The target is the SMC-Scp complex subunit ScpB from the Rhizobium/Agrobacterium group.

Target sequence: MSALAGQIEALLIASSKPVSVEALAELLPDADIAAALGELSRYWQGRGMSLVEESVGVSLLPSKTAAKALSQVGGGNGRRLTEAAVETLCFIALNQPVTVKEIEIARGVKLFKGVVDALMDAGFVRASMRKTDSGRAVTYVTTDLLLEHFGLSSVADFPTPDELEDMMLQQPEI

Starting minibinder: SREELKRRIRRAQGKYPLLLLTALFPGILFPDVTEEEQRRYIERKMEEARRAAEEPLDEEDVEVAKRVAMILFREGKRR

Here is the predicted structure of the unmutated complex.
């Protein structure tokens, strides 16, 4: 992605409102705004953000699926997932299939009922009924949406210890 | 030594998989989280781990785990 497209991306991310092409042209004179917007749109295609053009301007917004997730798990307009929701999602990703009780034991706190419901409504998590040693239980697993939209091939796709060692030795901690 | 560093990295991945995964995902899910905010989160989670541990944590393991978490956070931001 070119430096110009990156500058426009930063401006769109920083803005709470659509930014007109005229405003972009004033802020970035001599720039080919149309070409940069095309580049930005292609860069985000199939990812978690979307370039939206309207009569009043251009916006960089979450994709349809990501926008649904954000609106359903946030406490208001465009709020990010809560710390509890992120931790719960990650625990499910690592230990799936898991029950609510297993999540509560691992996190050491009662799980607010709405957290899992919000993750399901967002499409990151789905439920299934499983027979366990203690009877029937609802278990939770992550969906392919989580992996596809965030560029992971699997939740076990962490860098290896060798890769992490190389990164740590080549780039001293700042 | 390099072999000792590798052992501590493997131990961090086994003991703190939730911390490490939450460092990777929030970089993607929360593009406005700064490195300073992430360091504060990691410090808080490590203090929680110290309080929950039945035995004192090896502080060299703790430092390796924190460095690994920040590397993963930066990698998540790049994706």
């Amino acid at each position: 992605m070119s430096a110009l497209a990156g500058q426009i991306e930063a401006l769109l991310i920083a803005s709470s409102k659509p930014v007109s092409v005229e405003a972009l042209a004033e802020l970035l004179p001599d720039a080919d705004i149309a070409a940069a917007l095309g580049e930005l749109s292609r860069y985000w295609q199939g990812r978690g953000m979307s370039l939206v053009e309207e009569s009043v301007g251009v916006s960089l917004l979450p994709s349809k699926t990501a926008a649904k997730a954000l609106s359903q798990v946030g406490g208001g307009n465009g709020r990010r997932l809560t710390e509890a929701a992120v931790e719960t999602l990650c625990f499910i990703a690592l230990n799936q299939p898991v029950t609510v009780k297993e999540i509560e034991i691992a996190r050491g706190v009662k799980l607010f009922k709405g957290v899992v419901d919000a993750l399901m409504d967002a499409g990151f998590v789905r439920a299934s009924m499983r027979k366990t040693d203690s009877g029937r239980a609802v278990t939770y697993v992550t969906t392919d949406l989580l992996l596809e939209h965030f560029g992971l091939s699997s939740v076990a796709d962490f860098p290896t210890p060798d890769e992490l060692e190389d990164m740590m030795l080549q780039q001293p901690e700042i | 030594s390099r072999e000792e560093l590798k052992r501590r990295i493997r131990r961090a991945q086994g003991k703190y998989p939730l911390l490490l995964l939450t460092a990777l995902f929030p970089g993607i899910l929360f593009p406005d989280v700064t490195e300073e905010e992430q360091r504060r989160y990691i410090e808080r989670k490590m203090e929680e781990a110290r309080r929950a541990a039945e035995e004192p944590l090896d502080e060299e393991d703790v430092e390796v785990a924190k460095r690994v978490a920040m590397i993963l956070f930066r990698e998540g931001k790049r994706r």

Every structure and binding change here was predicted by a computer model rather than measured.

## Step 1: positions 21 and 44

We begin with two binder mutations, L to P at position 21 and R to K at position 44, which reduced predicted binding relative to the starting design, our baseline. L21 had rested against the target's C90, L94 and F158, while R44 paired with its E83. The variant could not be placed reliably, but proline may have distorted the binder's second helix.

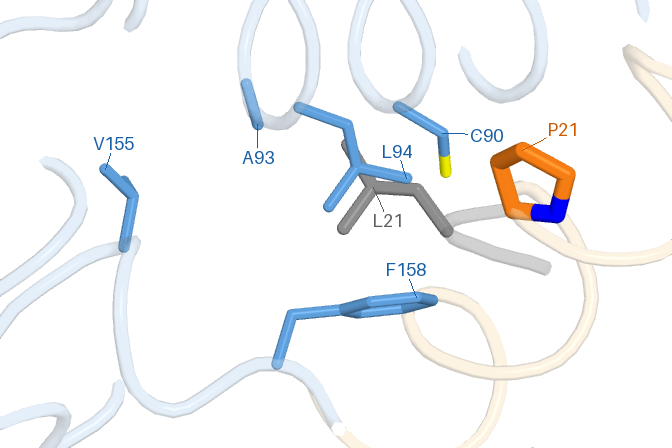
L to P at position 21, with the old side chain gray, the new one orange, and target residues including C90, L94 and F158 blue. Dashes in these pictures mark polar contacts in a single prediction; the text counts only contacts that most of the models share.

## Step 2: positions 28 and 29

With I to L at position 28 and L to K at position 29, the modelled interface deteriorated sharply. The original residues had touched target F150 and F124, respectively, so lysine plausibly brought a charge into a greasy patch.

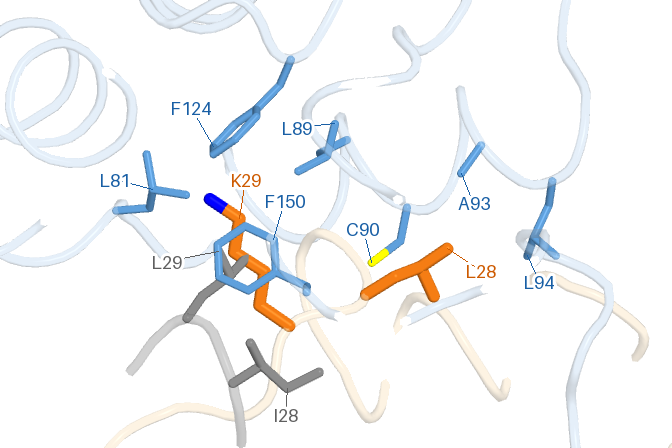
I to L at 28 and L to K at 29, overlaid on the baseline pose near target F124 and F150.

## Step 3: positions 6 and 25

K to Y at position 6 and F to S at position 25 were strongly disfavored by the calculation. Tyrosine could not replace K6's salt bridges to target D162 and E165, and serine lacked the bulk F25 had laid against target C90 and L146. Either loss may have mattered.

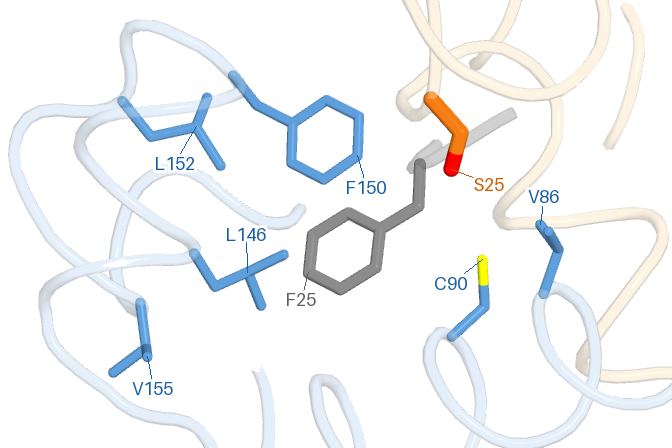
F to S at 25, near target C90, L146 and F150.

## Step 4: positions 2 and 6

Next came R to Y at position 2 and K to Y at position 6, and predicted binding fell steeply. Both original side chains had formed salt bridges with target E165, suggesting that this acidic stretch prefers positive partners on the binder's first helix.

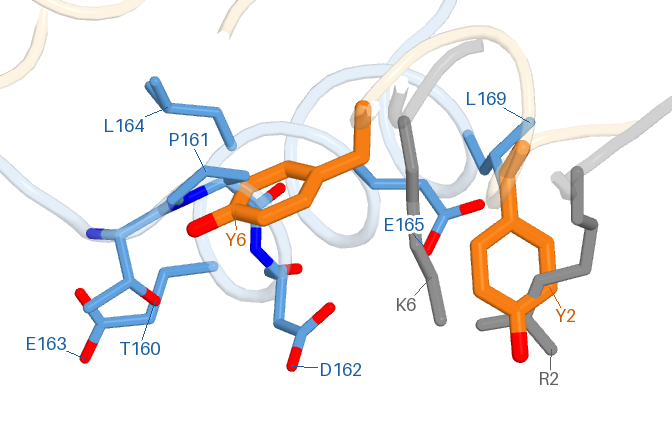
R to Y at 2 and K to Y at 6, overlaid on the baseline pose near target D162 and E165.

## Step 5: positions 25 and 30

F to I at position 25 and F to M at position 30 left predicted binding essentially unchanged. Isoleucine kept target C90 and exchanged L146 for F150, while methionine only grazed target L81 and V86, where phenylalanine had packed. A new hydrogen bond from binder R79 to the target's F150 backbone may have compensated. The baseline stayed.

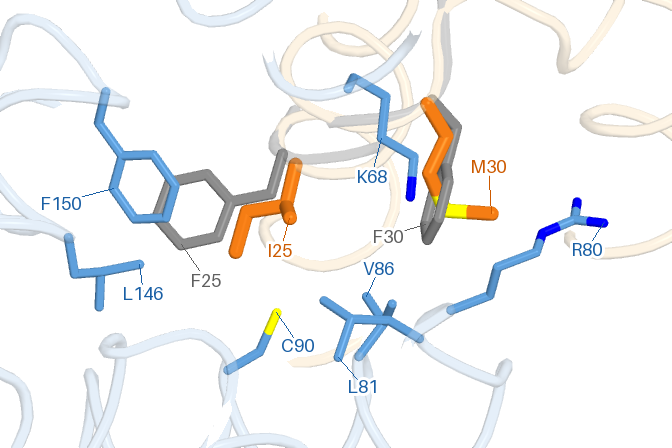
F to I at 25 and F to M at 30, near target L81, V86, C90 and F150.

## Step 6: positions 20 and 30

The variant with L to T at position 20 and F to L at position 30 was expected to be a weaker binder. L20 had merely brushed target F158, whereas F30, in a loop, had covered target R80, L81 and V86. Perhaps leucine covered that surface less well, though threonine could also have unsettled the helix.

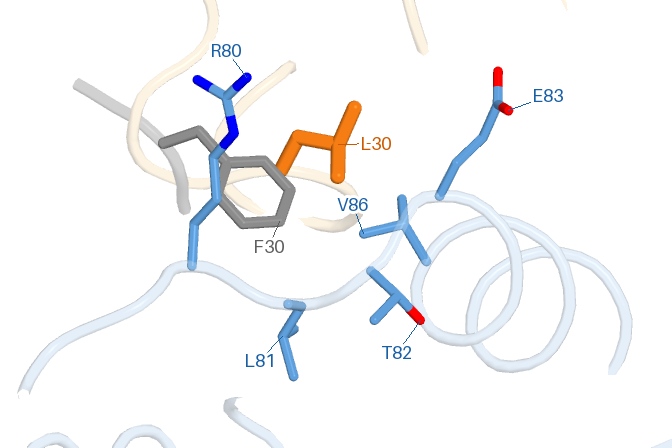
F to L at 30, overlaid on the baseline pose near target R80, L81 and V86.

## Step 7: positions 21 and 30

L to E at position 21, paired with F to L at position 30, was disfavored by the calculation. Glutamate probably suited L21's hydrophobic site beside target L94 and F158 poorly, but its effect cannot be separated from losing the ring at 30.

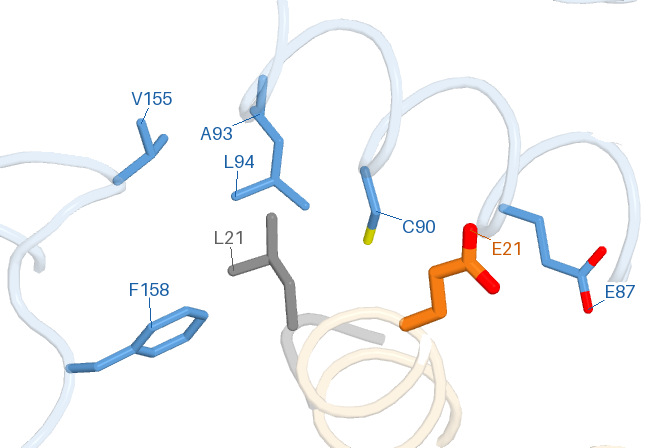
L to E at 21, overlaid on the baseline pose near target C90, L94 and F158.

## Step 8: positions 22 and 39

After T to H at position 22 and R to F at position 39, the modelled interface deteriorated. T22 had nestled against target V86, E87 and C90, where histidine may have been too bulky. Phenylalanine, meanwhile, could not preserve R39's salt bridge to target E173.

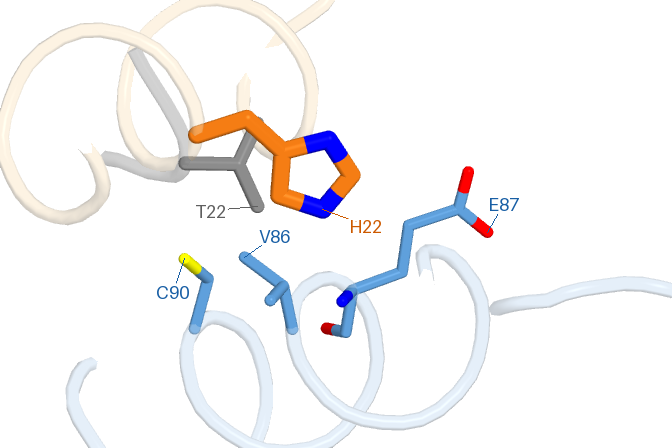
T to H at 22, near target V86, E87 and C90.

## Step 9: positions 67 and 75

R to A at position 67 and E to R at position 75 greatly reduced predicted binding. On the binder's fourth helix, R67 had leaned on target M168 and E173, while E75 scarcely reached target M167. Shortening R67 probably cost packing, although these contacts hardly explain so large a drop.

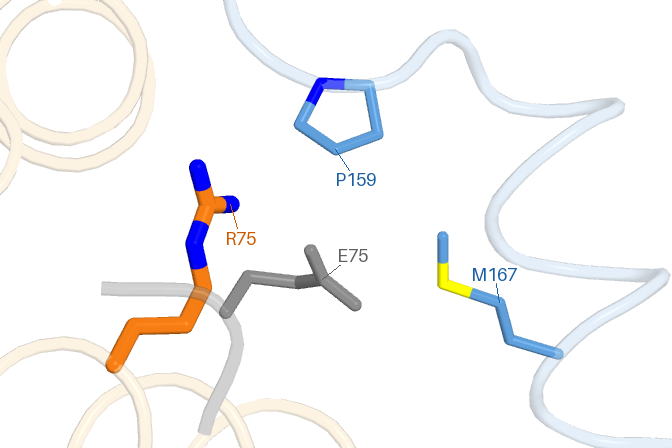
E to R at 75, overlaid on the baseline pose near target P159 and M167.

## Step 10: positions 18 and 41

With L to I at position 18 and Y to I at position 41, the design was expected to bind more weakly. L18 had met target C90 and F91, and Y41 had touched target E83 and hydrogen-bonded to E87. Isoleucine cannot supply that bond, and its branching may have fitted poorly at 18.

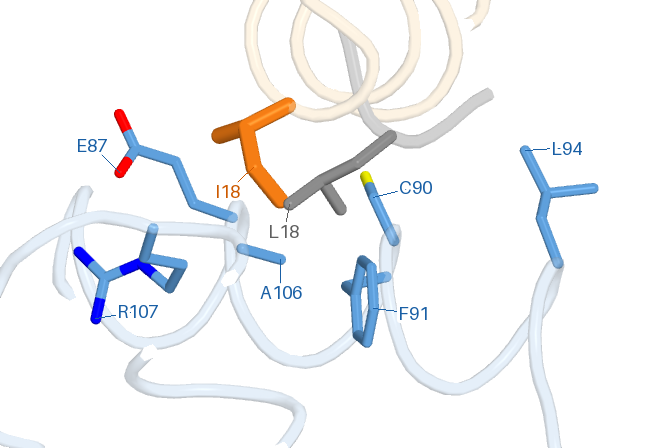
L to I at 18, near target C90 and F91.

## Step 11: positions 41 and 71

Y to G at position 41 and I to E at position 71 were heavily disfavored by the calculation. Glycine removed the side chain that had reached target E83 and E87, and may have loosened the third helix. Glutamate was probably a poor substitute for I71 against the target's nonpolar M167 and M168.

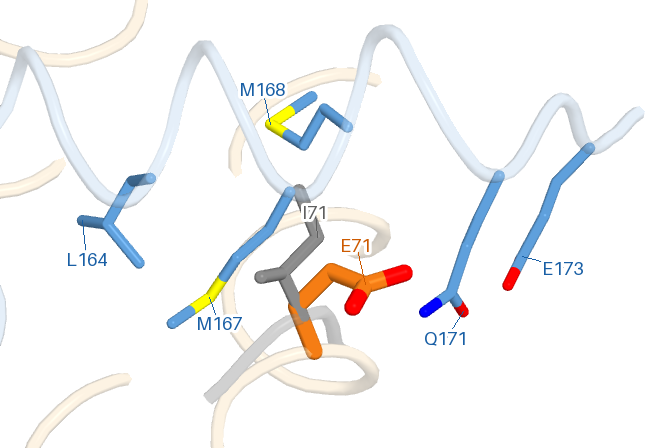
I to E at 71, near target M167 and M168.

## Step 12: positions 25 and 26

With F to Y at position 25 and P to K at position 26, predicted binding improved greatly. Tyrosine kept target C90 and L146 and added L89 and L152. Where proline had touched target V86, lysine formed a salt bridge with E83. Nearby, binder F30 traded target R80 for T82 and E83, and binder T22 lost target V86 and C90. Broader packing and charge pairing could both have helped, and both mutations entered the baseline.

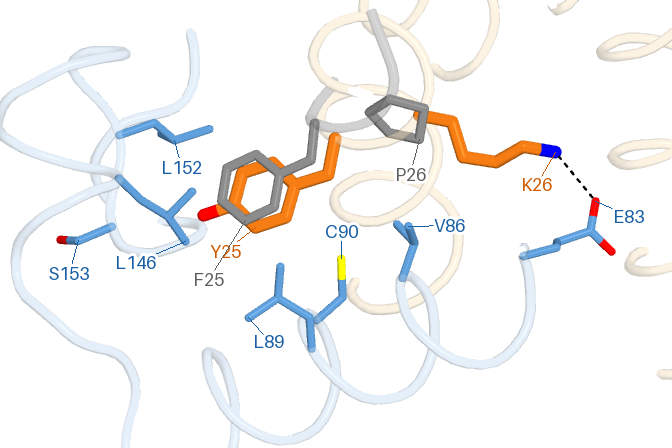
F to Y at 25 and P to K at 26, near target E83, L89, C90 and L152.

## Step 13: positions 25 and 30

Then came Y to Q at position 25 and F to R at position 30, giving what was expected to be a much weaker binder than the new baseline. Y25 had occupied the site around target L89 and L146, and F30 had lain along target L81, T82, E83 and V86. Flexible polar replacements probably sacrificed that packing.

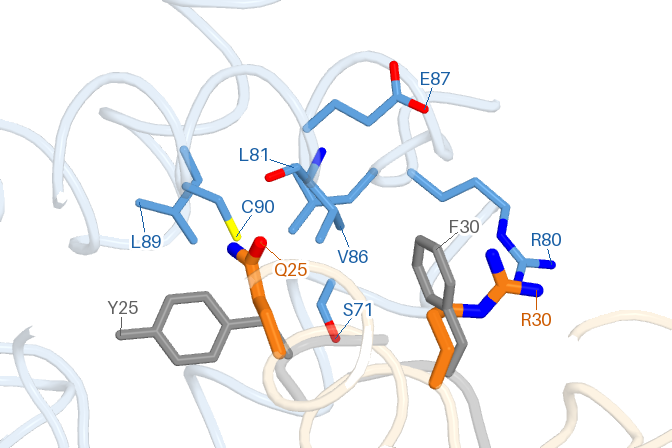
Y to Q at 25 and F to R at 30, overlaid on the baseline pose near target L81, V86 and L89.

## Step 14: positions 24 and 28

L to Q at position 24 and I to M at position 28 were favored by the calculation. Glutamine only skimmed target D157 and F158, giving up leucine's packing against L152 and F158, while methionine retained target F150. Binder K6, L21 and L29 gained packing against target D162, A156 and F150, respectively, so the benefit may have been indirect. Both mutations were carried forward.

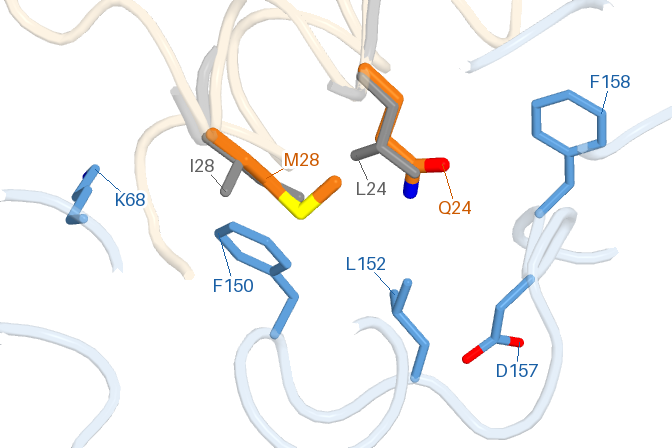
L to Q at 24 and I to M at 28, near target F150, D157 and F158.

## Step 15: positions 25 and 39

Y to I at position 25 and R to D at position 39 reduced predicted binding. In this baseline, Y25 touched target L89, C90 and L146 and hydrogen-bonded to the V155 backbone, whereas isoleucine reached only V86 and C90. Aspartate also largely lost R39's contact with target I174, so either mutation could have contributed.

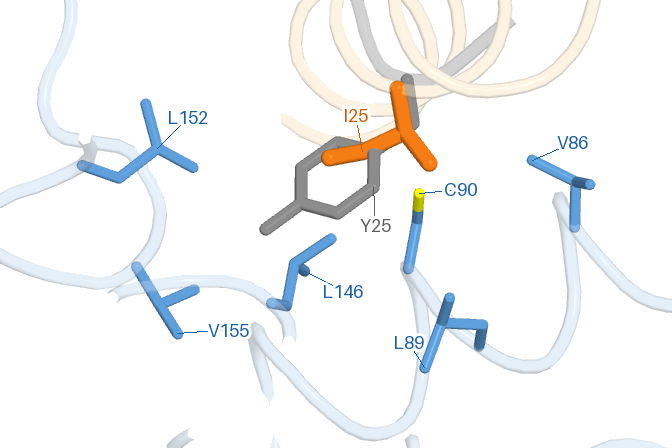
Y to I at 25, near target V86, C90 and V155.

## Step 16: positions 32 and 33

After D to E at position 32 and V to W at position 33, predicted binding was about the same. Glutamate lost D32's salt bridge to target R80, and tryptophan just brushed target E83, where valine had no stable partner. Binder R67 gained a salt bridge to target E173, possibly offsetting the loss. Neither mutation was kept.

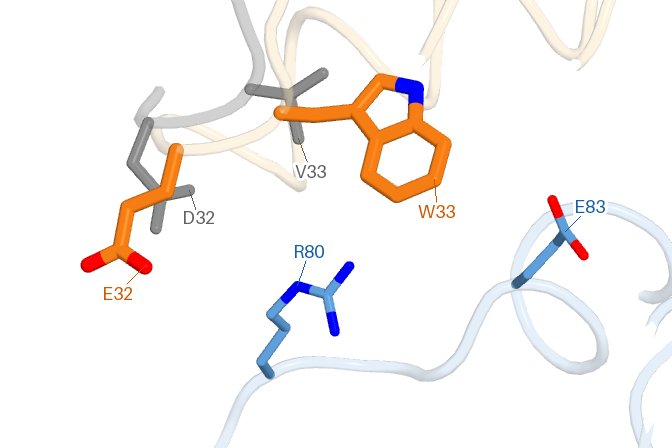
D to E at 32 and V to W at 33, near target R80 and E83.

## Step 17: positions 25 and 44

Y to R at position 25 and R to F at position 44 made the modelled interface deteriorate severely. The likely reason was a double mismatch: a charge replaced the ring beside target L89 and L146, and a ring replaced the charge paired with target E83.

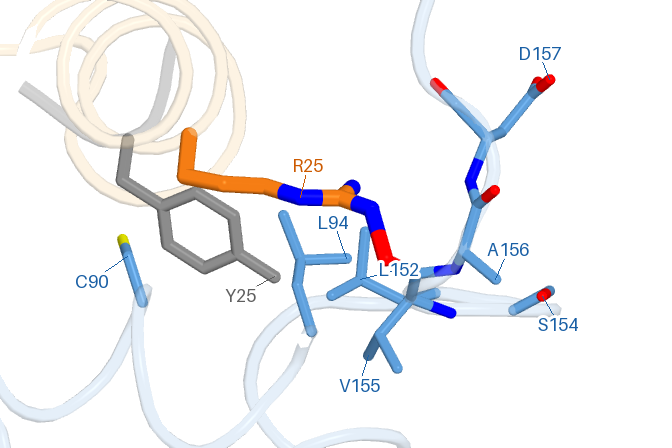
Y to R at 25, near target C90, L152 and V155.

## Step 18: positions 25 and 26

With Y to L at position 25 and K to A at position 26, predicted binding was greatly reduced. Leucine retained target L89 and C90 but lost L146 and the hydrogen bond to V155. Alanine gave up the salt bridge to target E83 and hardly reached V86. Which loss mattered more remained unresolved.

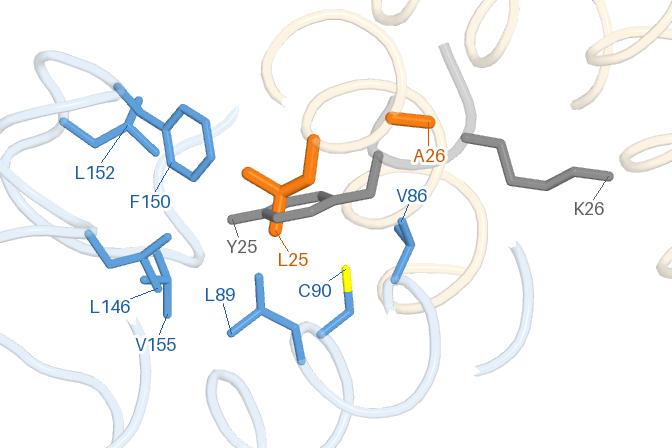
Y to L at 25 and K to A at 26, near target V86, L89, C90 and L146.

## What ScpB wants from a binder

The best design combined the mutations of steps 12 and 14 and was expected to be a much stronger binder than the start.

Final sequence: SREELKRRIRRAQGKYPLLLLTAQYKGMLFPDVTEEEQRRYIERKMEEARRAAEEPLDEEDVEVAKRVAMILFREGKRR

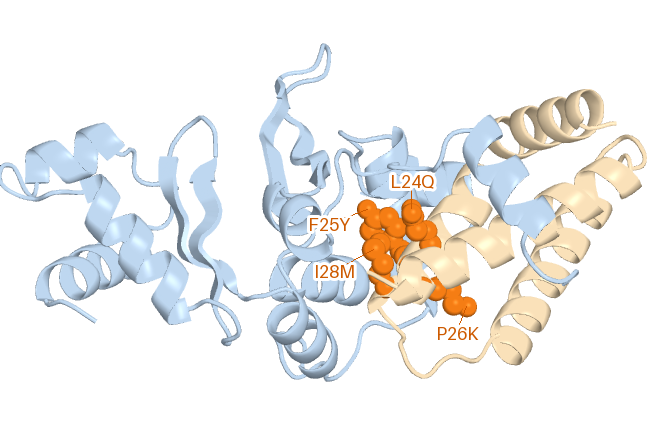
The final complex, with the target pale blue, the binder pale orange and the mutated side chains as orange spheres.

The predictions favored a hydrophobic center on the binder's second helix, with L18 and L21 against target C90 and L94, and M28 and L29 against target F150. Tyrosine appeared best at 25, offering both a ring for packing and a hydrogen bond to the target backbone. Polar glutamine was acceptable at 24. Binder F30 extended the nonpolar surface to target L81 and V86, and binder I9 and I71 met target M168.

Around that center, the favored designs matched acidic target residues with positive or hydrogen-bonding partners: binder R2 and K6 faced target E165 and D162, binder K26 and R44 faced target E83, and binder Y41 and K45 faced target E87.

Because mutations came in pairs, these individual roles are inferences. Still, the calculations argued against charges at binder positions 21, 25, 29, 30 and 71, against introducing proline or glycine into contacting helices, and against stripping away the positive side chains that met the target's acidic patches.